Client: The target is biotin--[biotin carboxyl-carrier protein] ligase, and the site poses a mixed chemical problem. Its surface is largely greasy, built from helix, strand and loop residues, yet glutamates, arginines and exposed backbone lie among the greasy side chains. A binder has to cover the first without leaving the second unsatisfied. The binder is a nanobody, numbered sequentially along the chain rather than by an antibody scheme.

Target sequence: MIPPRTFEDPFDIPALDSALKSTPFSGNLRYFPTIHSTNTLAMQEAEAGAPEGMVYFADEQTAGRGRGAHSWQSPPGSGLYVSILLRPRIAPADVLWLSLAAGLAVREAVHQTTSLKADLRWPNDLLFGRRKFCGILTELNAEVTRVRHLVIGIGINVHQEGFPEELRPLATSLQIETGKHWPRQELLVALLKAISRESHALTNSTGLGEATQSILNRLETSSSWIRGKRVQVEEGGGYTGTTAGLDRRGFLLVQTANGLQTVLSGGVREL
Starting nanobody: QVQLQESGGGLVQAGGSLRLSCAASGNTYGGPVMGWYRQAPGKEREFVAAIIAIVGTNYADSVKGRFTISRDNAKNTVYLQMNSLKPEDTAVYYCASDLGKYWGQGTQVTVSS

This is the structural model for those sequences.
């Protein structure tokens, strides 16, 4: 028998708060049935002085955002749309490591709740096969010399049964991949615990080098995109090559006919 | 070892536009973090805009919606497109990189009423 399409997946805020007591997010959860964008709100709240550890999440976004001018489809009842406010004492150049660590945190949370092993497409996408189920949008208030705050936005497709025609070859969900319903609350708890661990590791004054090496090692073993993948890169008039690891700052290296190139703007696609 | 060379400053009427360039040279790929600061006579240097590779851009409140920072990694150049200029934007504009370790010589922007 096919499961009913009327599966209810409400958030229980007191239970979430209790499950997160070991993290800085307990007592800081802000839920919205509908909002324009959790990232937009979180950035506004950060500018207004909201503390590190605030978590803004919604059942529906009416103007969900991706990188650049892209949008994130955010229908009600279907996905996890979460923005996490941080005020890390790290250099602006090291913020990329936090975004990469967030990708690893999503991968871990999805594995813990579903047993699926997601692929990571540097710098901010999680995939099953060639289709994206999660995007990460890091936005910040930073100068050249310091980070004042940042927001890690995470959109996860959980219960979507389909997508607009233009996205169908490019997008998937946990439900499409498994044929099962997954409580978004269990996924959110696993995600926020993983984010707490990753953020702590990167901001520990004695552990930054170990934290970045750990991220590199985990990406090397868990992502098909880090090394040996034939890619097209859209920057610099476009070029092709084979991925050749990350540099010490977390930027993707691509071996081309003209030598080793560092990707600074994203836009990496499989050939 | 990084040298930063600003250009594109000048005199412009209020409401006008100007585009600043900052060319990076030496042993650099343009750096992951570059930006613009400005200093008016008798005032402290203030932040204008920053671009952080992969991550994004940031602007001072006084220039949001009017100024756009961008970069061309192939040319090792960062740009500041300044639209709807106001007399209050009059300043020497400085390019900065690498946690403020490297600074350009500055380029004068003068906005007349």
């Amino acid at each position: 028998m096919i499961p009913p399409r009327t599966f209810e997946d409400p958030f229980d805020i007191p239970a979430l708060d209790s499950a997160l007591k070991s993290t800085p997010f307990s007592g800081n959860l802000r839920y919205f049935p509908t909002i324009h964008s959790t990232n937009t709100l979180a950035m506004q709240e950060a500018e207004a002085g909201a503390p590190e550890g605030m978590v803004y999440f919604a059942d529906e976004q009416t103007a969900g955002r991706g990188r650049g001018a892209h949008s994130w489809q955010s229908p009600p009842g279907s996905g996890l749309y979460v923005s996490i406010l941080l005020r890390p004492r790290i250099a602006p150049a090291d913020v990329l490591w936090l975004s990469l660590a967030a990708g690893l945190a999503v991968r871990e949370a999805v594995h813990q709740t579903t047993s699926l092993k997601a692929d990571l497409r540097w710098p901010n996408d999680l995939l099953f096969g060639r289709r994206k189920f999660c995007g990460i949008l890091t936005e910040l208030n930073a100068e050249v010399t310091r980070v004042r705050h940042l927001v890690i936005g995470i959109g996860i497709n959980v219960h979507q049964e389909g997508f607009p025609e233009e996205l169908r070859p490019l997008a998937t969900s946990l439900q499409i991949e498994t044929g099962k319903h997954w409580p978004r609350q269990e996924l959110l708890v696993a995600l926020l615990k993983a984010i707490s661990r990753e953020s702590h590791a990167l901001t520990n004054s004695t552990g930054l080098g170990e934290a970045t090496q750990s991220i590199l090692n985990r990406l090397e073993t868990s992502s098909s995109w880090i090394r040996g993948k034939r890619v097209q890169v859209e920057e610099g008039g476009g070029y092709t090559g084979t991925t050749a690891g990350l540099d010490r700052r977390g930027f993707l290296l691509v071996q081309t006919a003209n030598g080793l190139q560092t990707v600074l703007s994203g836009g990496v696609r499989e050939l | 070892q990084v040298q930063l060379q600003e250009s594109g400053g000048g005199l412009v009427q209020a409401g006008g536009s100007l585009r600043l360039s900052c060319a990076a040279s030496g042993n650099t790929y343009g750096g992951p973090v570059m930006g613009w600061y400005r200093q008016a006579p008798g005032k402290e240097r203030e932040f204008v805009a920053a671009i952080i590779a992969i991550v994004g851009t940031n602007y001072a409140d006084s220039v949001k919606g009017r100024f756009t920072i961008s970069r061309d990694n192939a040319k090792n150049t960062v740009y500041l497109q300044m639209n709807s200029l106001k007399p209050e934007d009059t300043a020497v504009y400085y390019c900065a990189s690498d946690l403020g370790k490297y600074w350009g010589q500055g380029t004068q922007v003068t906005v007349s009423s």

Consultant: One caution applies throughout: no experiment backs any of this, as the structures and the outcomes alike are computed. In the starting model, the binder's CDR2 lies over the target's greasy residues, with Ile54 touching Leu96, Trp122, Pro123 and Phe251. Framework Tyr37 hydrogen-bonds to the target's Glu143.

Client: Take the first mutant, Y29E in CDR1 with S97I in CDR3. How does it fare?

Consultant: Predicted binding is unchanged, so the working design stays as it is. The binder's Tyr29 rests against the target's Arg249, whereas Glu29 forms a salt bridge with neighbouring Arg248. One arginine contact probably stands in for another. Residue 97 only grazes the target's Val144, as Ser or as Ile.

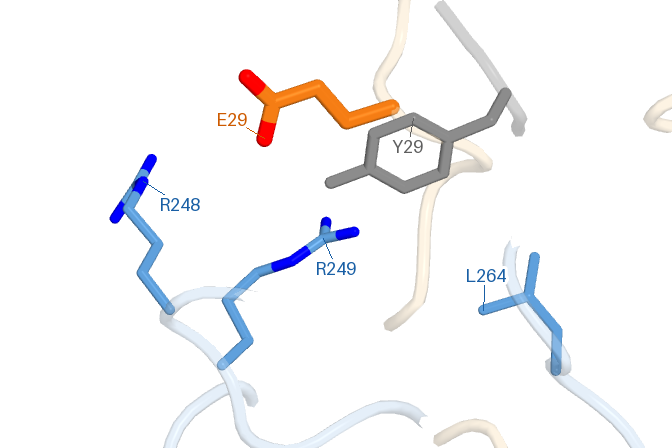
Close-up of Y29E near the target's Arg248, Arg249 and Leu264, with the old side chain gray, the new one orange and the target's residues blue. In every panel, a dashed line is a polar contact in that particular model; a bond that most other predictions lack is treated as absent in the text.

Client: What about I52F, a single mutation in CDR2?

Consultant: This mutant is less likely to bind, by the model, and is dropped. Phe52 still touches the target's Pro92 and Leu140, as Ile52 does, but the whole binder shifts. Its Pro32 loses Ala93, and its Val33 loses both Pro92 and Ala93. A new salt bridge from the binder's Lys64 to the target's Glu47 doesn't make up for that. The larger aromatic ring is probably too bulky here.

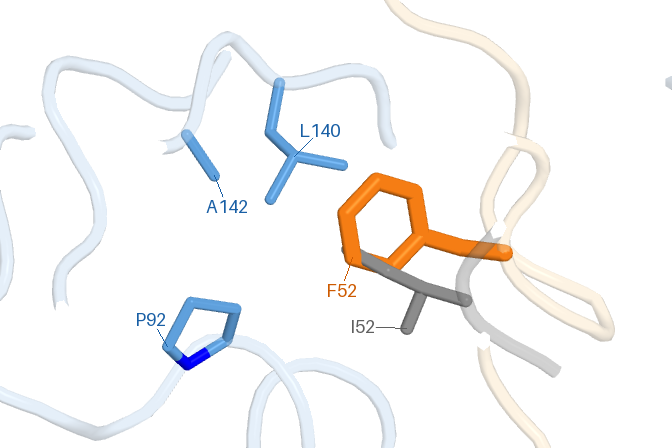
Close-up of I52F beside the target's Pro92, Leu140 and Ala142.

Client: Next, P32I in CDR1 together with V55I in CDR2?

Consultant: Predicted binding is improved, and both mutations enter the working design. Pro32 sits against the target's Ala93 and Phe251; Ile32 keeps Phe251 and trades Ala93 for Arg249. Ile55 touches the same Val95, Leu96 and Leu140 as Val55 does. Slightly more greasy surface at both positions may help, but the pair can't be separated.

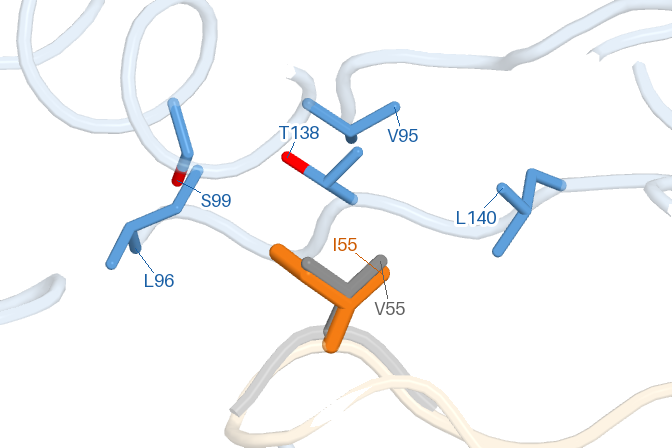
Close-up of V55I among the target's Val95, Leu96, Ser99, Thr138 and Leu140.

Client: Now four at once: G35L in CDR1, I55L in CDR2, and S97W and L99Y in CDR3?

Consultant: The mutant is far inferior by the score, and the working design stands. The model gives no trustworthy placement, so there are no new contacts to interpret. Beforehand, the binder's Ile55 and Leu99 both touch the target, Leu99 through Ala91 and Thr145, while Gly35 and Ser97 merely brush Val144. Three of the four mutations add bulk, which may be too much for a close fit, but no single one can be blamed.

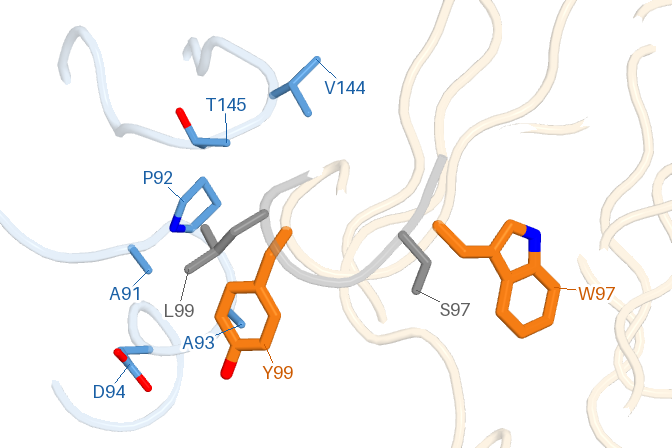
Close-up of L99Y and S97W, with the target's Ala91, Pro92, Ala93, Asp94, Val144 and Thr145.

Client: And I54V alone, in the middle of CDR2?

Consultant: It is superior by the score, and Val54 is carried forward. The contacts don't explain why. Val54 keeps the backbone hydrogen bonds to the target's Arg67 and Leu264, along with the greasy contacts to Leu96, Trp122, Pro123 and Phe251. The only listed change is a lost contact with Ser265.

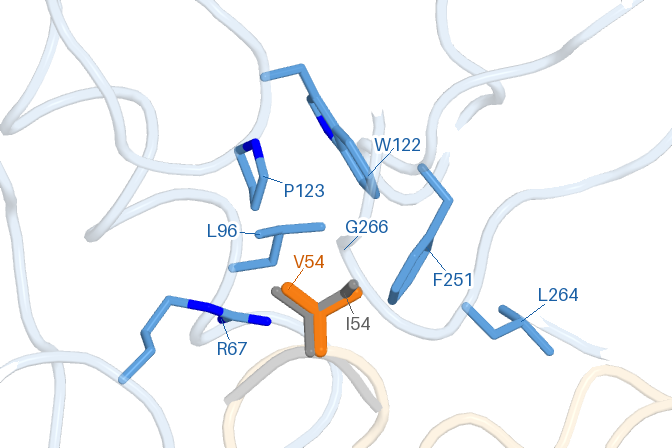
Close-up of I54V, with the target's Arg67, Leu96, Trp122, Pro123, Phe251, Leu264 and Gly266.

Client: How does the model judge V33A with G35L, both in CDR1?

Consultant: Predicted binding is greatly reduced, and neither mutation is kept. Val33 normally touches the target's Pro92, Ala93 and Val144, with Gly35 just reaching Val144. The mutant has no dependable pose, so what replaces those contacts is unknown. A large Leu35 may not fit where glycine sits, though V33A could share the blame.

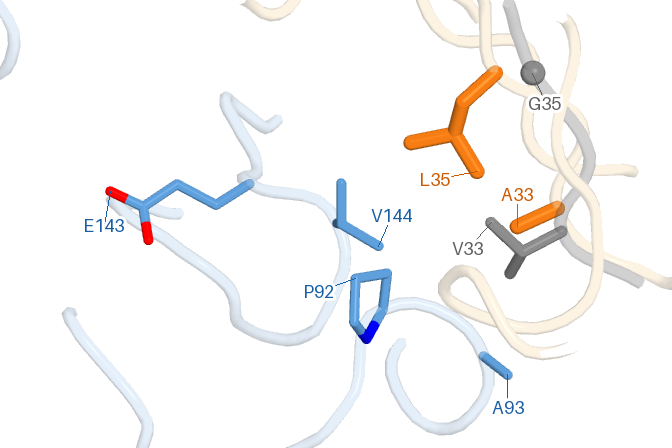
Close-up of V33A and G35L, with the target's Pro92, Ala93, Glu143 and Val144.

Client: Then G35L with L99V, the second one in CDR3?

Consultant: This one is far less likely to bind, by the model, and the working design is retained. Here the new contacts are visible. Leu35 presses on the target's Glu143 and Val144, while the binder's Tyr37 loses its hydrogen bonds to those same two residues. Val99 no longer holds Ala91 or Thr145. Leu35 probably crowds out Tyr37, but L99V changes too, so the cause stays shared.

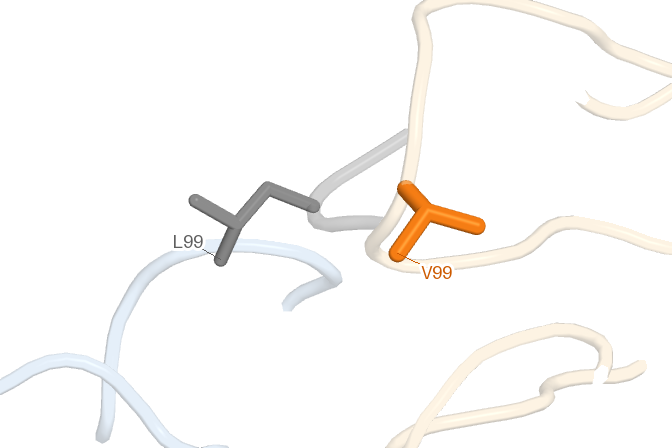
Close-up of L99V, with the old binder laid onto the new pose and no target residue near enough to be drawn.

Client: What of G30A in CDR1, I55Y in CDR2, and D98W and L99S in CDR3?

Consultant: It is far inferior by the score, so nothing is carried over. Tyr55 actually gains contacts, adding the target's Ser99, Thr138 and a hydrogen bond to the backbone of Leu96. Ser99 of the binder swaps its greasy contacts for a hydrogen bond to the backbone of Ala93. Meanwhile the binder's Val54 loses its backbone bond to Arg67 and its contact with Leu264, and Ala50 loses Glu143. Bulky Tyr55 may be disturbing its neighbour, but four mutations hide the real cause.

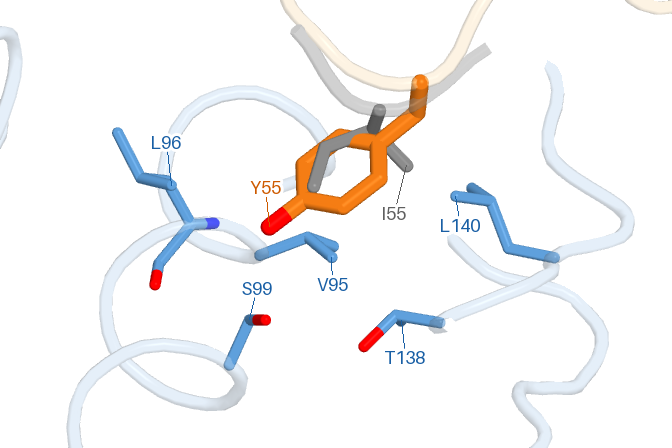
Close-up of I55Y among the target's Val95, Leu96, Ser99, Thr138 and Leu140.

Client: Consider Y29S in CDR1 with N58S in CDR2.

Consultant: Predicted binding is improved, and both serines join the working design. By this stage Tyr29 has no steady contact, whereas Ser29 makes a backbone hydrogen bond to the target's Arg249. Ser58 gives up Asn58's hydrogen bond to Asn141 but keeps the one to the backbone of Ala142. A small polar side chain seems sufficient at 58, though the credit belongs to the pair.

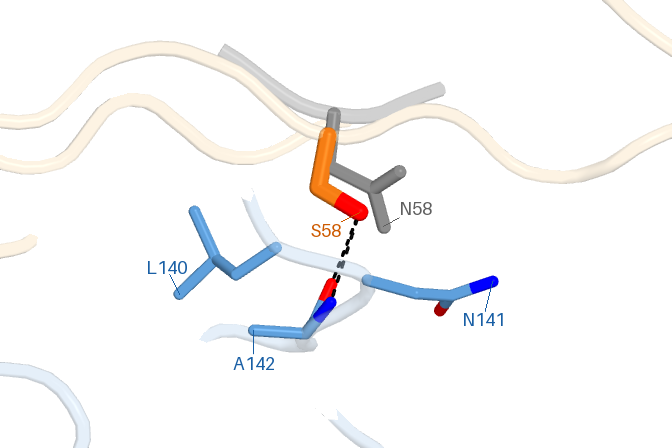
Close-up of N58S beside the target's Leu140, Asn141 and Ala142.

Client: And V33F in CDR1 with L99I in CDR3?

Consultant: The mutant is much less likely to bind, by the model, and is set aside. Phe33 keeps the target's Pro92 but loses Ala93 and Val144. Ile99 moves from Ala91 and Thr145 to Val144. Tyr37 again loses its hydrogen bonds to Glu143 and the backbone of Val144, and the binder's Phe47 leaves Glu143. Phe33 may simply be too large, though Ile99 could contribute.

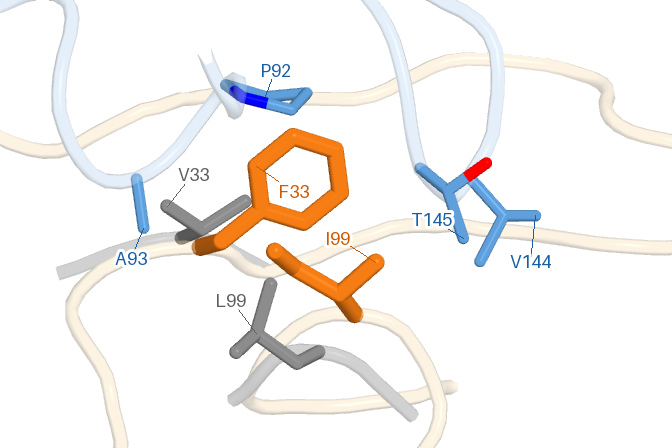
Close-up of L99I and V33F with the target's Pro92, Ala93, Val144 and Thr145, the old binder laid onto the new pose.

Client: Now G35N in CDR1 with I52R, I55Y and S58D in CDR2?

Consultant: Predicted binding is greatly reduced, and the working design is untouched. No reliable pose emerges. The starting contacts still suggest a problem: Ile52 lies against the target's Pro92 and Leu140, a greasy setting where a charged arginine is poorly suited. The other three mutations may matter as much.

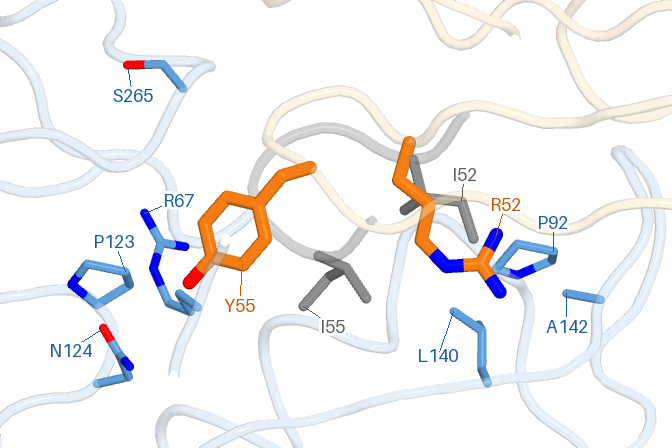
Close-up of I55Y and I52R laid onto the earlier design's pose, with the target's Arg67, Pro92, Pro123, Asn124, Leu140, Ala142 and Ser265.

Client: What about A50M, I52V and T57P in CDR2, plus L99Q in CDR3?

Consultant: This mutant is superior by the score, and all four mutations are adopted. Ala50 touches only the target's Glu143; Met50 reaches Pro92, Ala142, Glu143 and Val144. Val52 keeps Pro92 but gives up Leu140. Gln99 exchanges Ala91 for a hydrogen bond to the backbone of Thr145, and residue 57 barely meets Leu140 either way. Met50's longer greasy side chain probably helps, but its share can't be isolated.

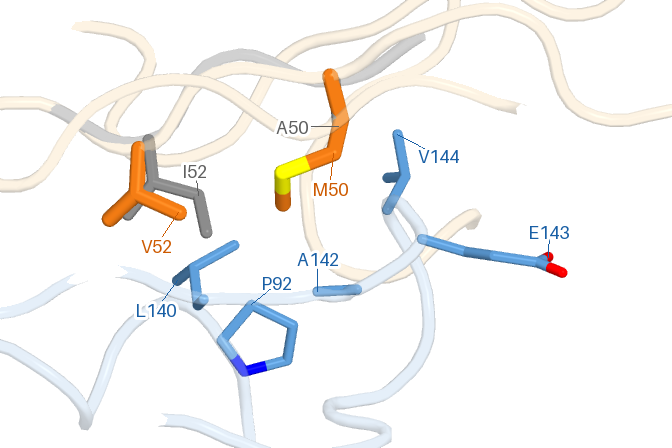
Close-up of A50M and I52V, with the target's Pro92, Leu140, Ala142, Glu143 and Val144.

Client: Then G35D in CDR1 with S58F in CDR2?

Consultant: It is far inferior by the score, and both are rejected. Phe58 keeps only the target's Leu140, losing Asn141, Ala142 and the hydrogen bond to Ala142's backbone. Asp35 still just brushes Val144, while Tyr37's hydrogen bond to Glu143 and Phe47's contact there disappear. Phe58 can't replace serine's hydrogen bond, a likely part of the loss, though Asp35 may also do harm.

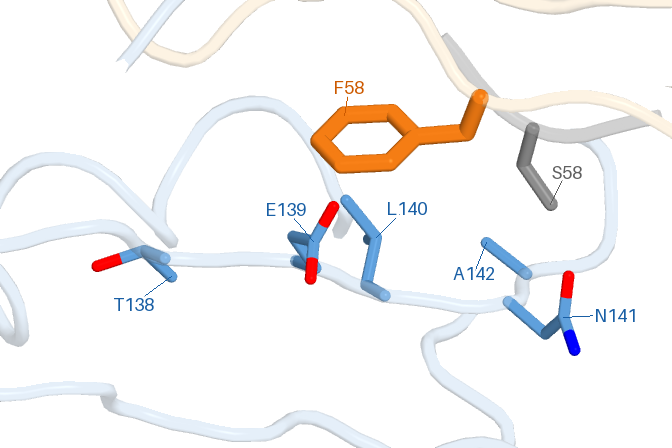
Close-up of S58F, with the target's Thr138, Glu139, Leu140, Asn141 and Ala142.

Client: And S29D with G31L, both in CDR1?

Consultant: Predicted binding is unchanged, so the working design keeps Ser29 and Gly31. Asp29 loses the backbone hydrogen bond to the target's Arg249 and only grazes it, despite the opposite charge. Leu31 adds a faint touch on Leu264, and Gln99 loses its hydrogen bond to Thr145. Why these losses cost nothing in the prediction isn't clear from the contacts.

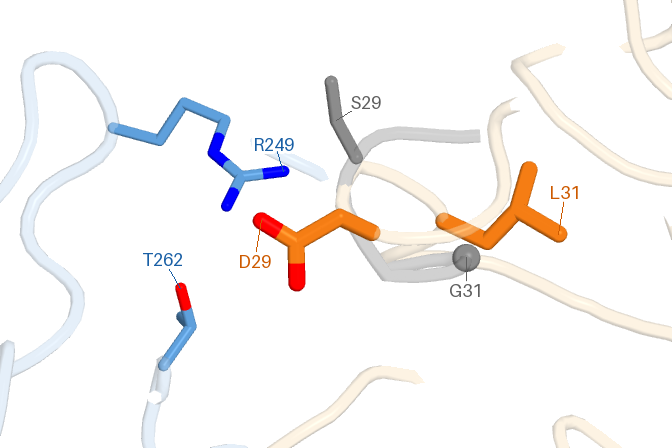
Close-up of S29D and G31L, with the target's Arg249 and Thr262.

Client: Which design is best overall?

Consultant: The one completed by A50M, I52V, T57P and L99Q, which also carries Y29S, P32I, I54V, V55I and N58S. It is far superior to the starting nanobody by the score.

Final design: QVQLQESGGGLVQAGGSLRLSCAASGNTSGGIVMGWYRQAPGKEREFVAMIVAVIGPSYADSVKGRFTISRDNAKNTVYLQMNSLKPEDTAVYYCASDQGKYWGQGTQVTVSS

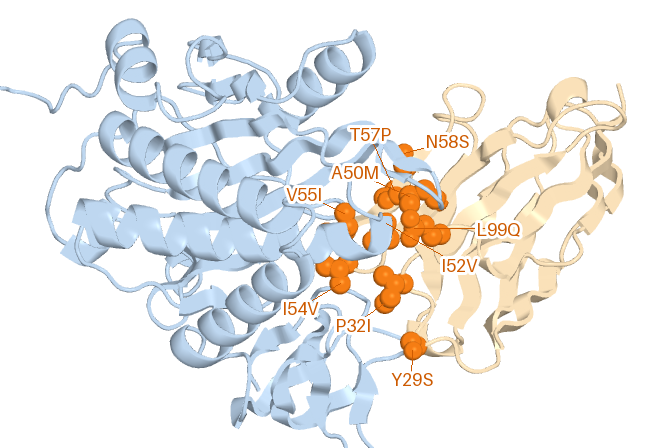
The whole final complex, with the target pale blue, the binder pale orange and the side chains that differ from the start shown as orange spheres.

Client: So what does this target want from a binder?

Consultant: The predictions favor a greasy CDR2 of carefully limited size. Val54 is the clearest choice, since I54V is tested alone; it sits among the target's Leu96, Trp122, Pro123 and Phe251. At 52, phenylalanine alone is predicted to hurt, while valine belongs to an improved group. Ile55 suits the patch around Val95, Leu96 and Leu140, and its Leu and Tyr replacements appear only in failed groups. Met50 looks useful over Pro92 and Val144.

Polar contacts matter at the edges. Tyr37 is worth protecting for its hydrogen bonds to Glu143 and the backbone of Val144. Ser58 is small and reaches Ala142's backbone; Asp and Phe there occur only in failures. Gln99 can bond to Thr145's backbone, though that bond seems dispensable. Position 29, near the target's arginines, tolerates several side chains.

It is prudent to leave Gly35 and Val33 alone. Every mutant that alters either is predicted to be far worse, although always alongside other mutations, so the warning is strong but not proven. Above all, avoid extra bulk at 52 and be wary of charge where the target is greasy.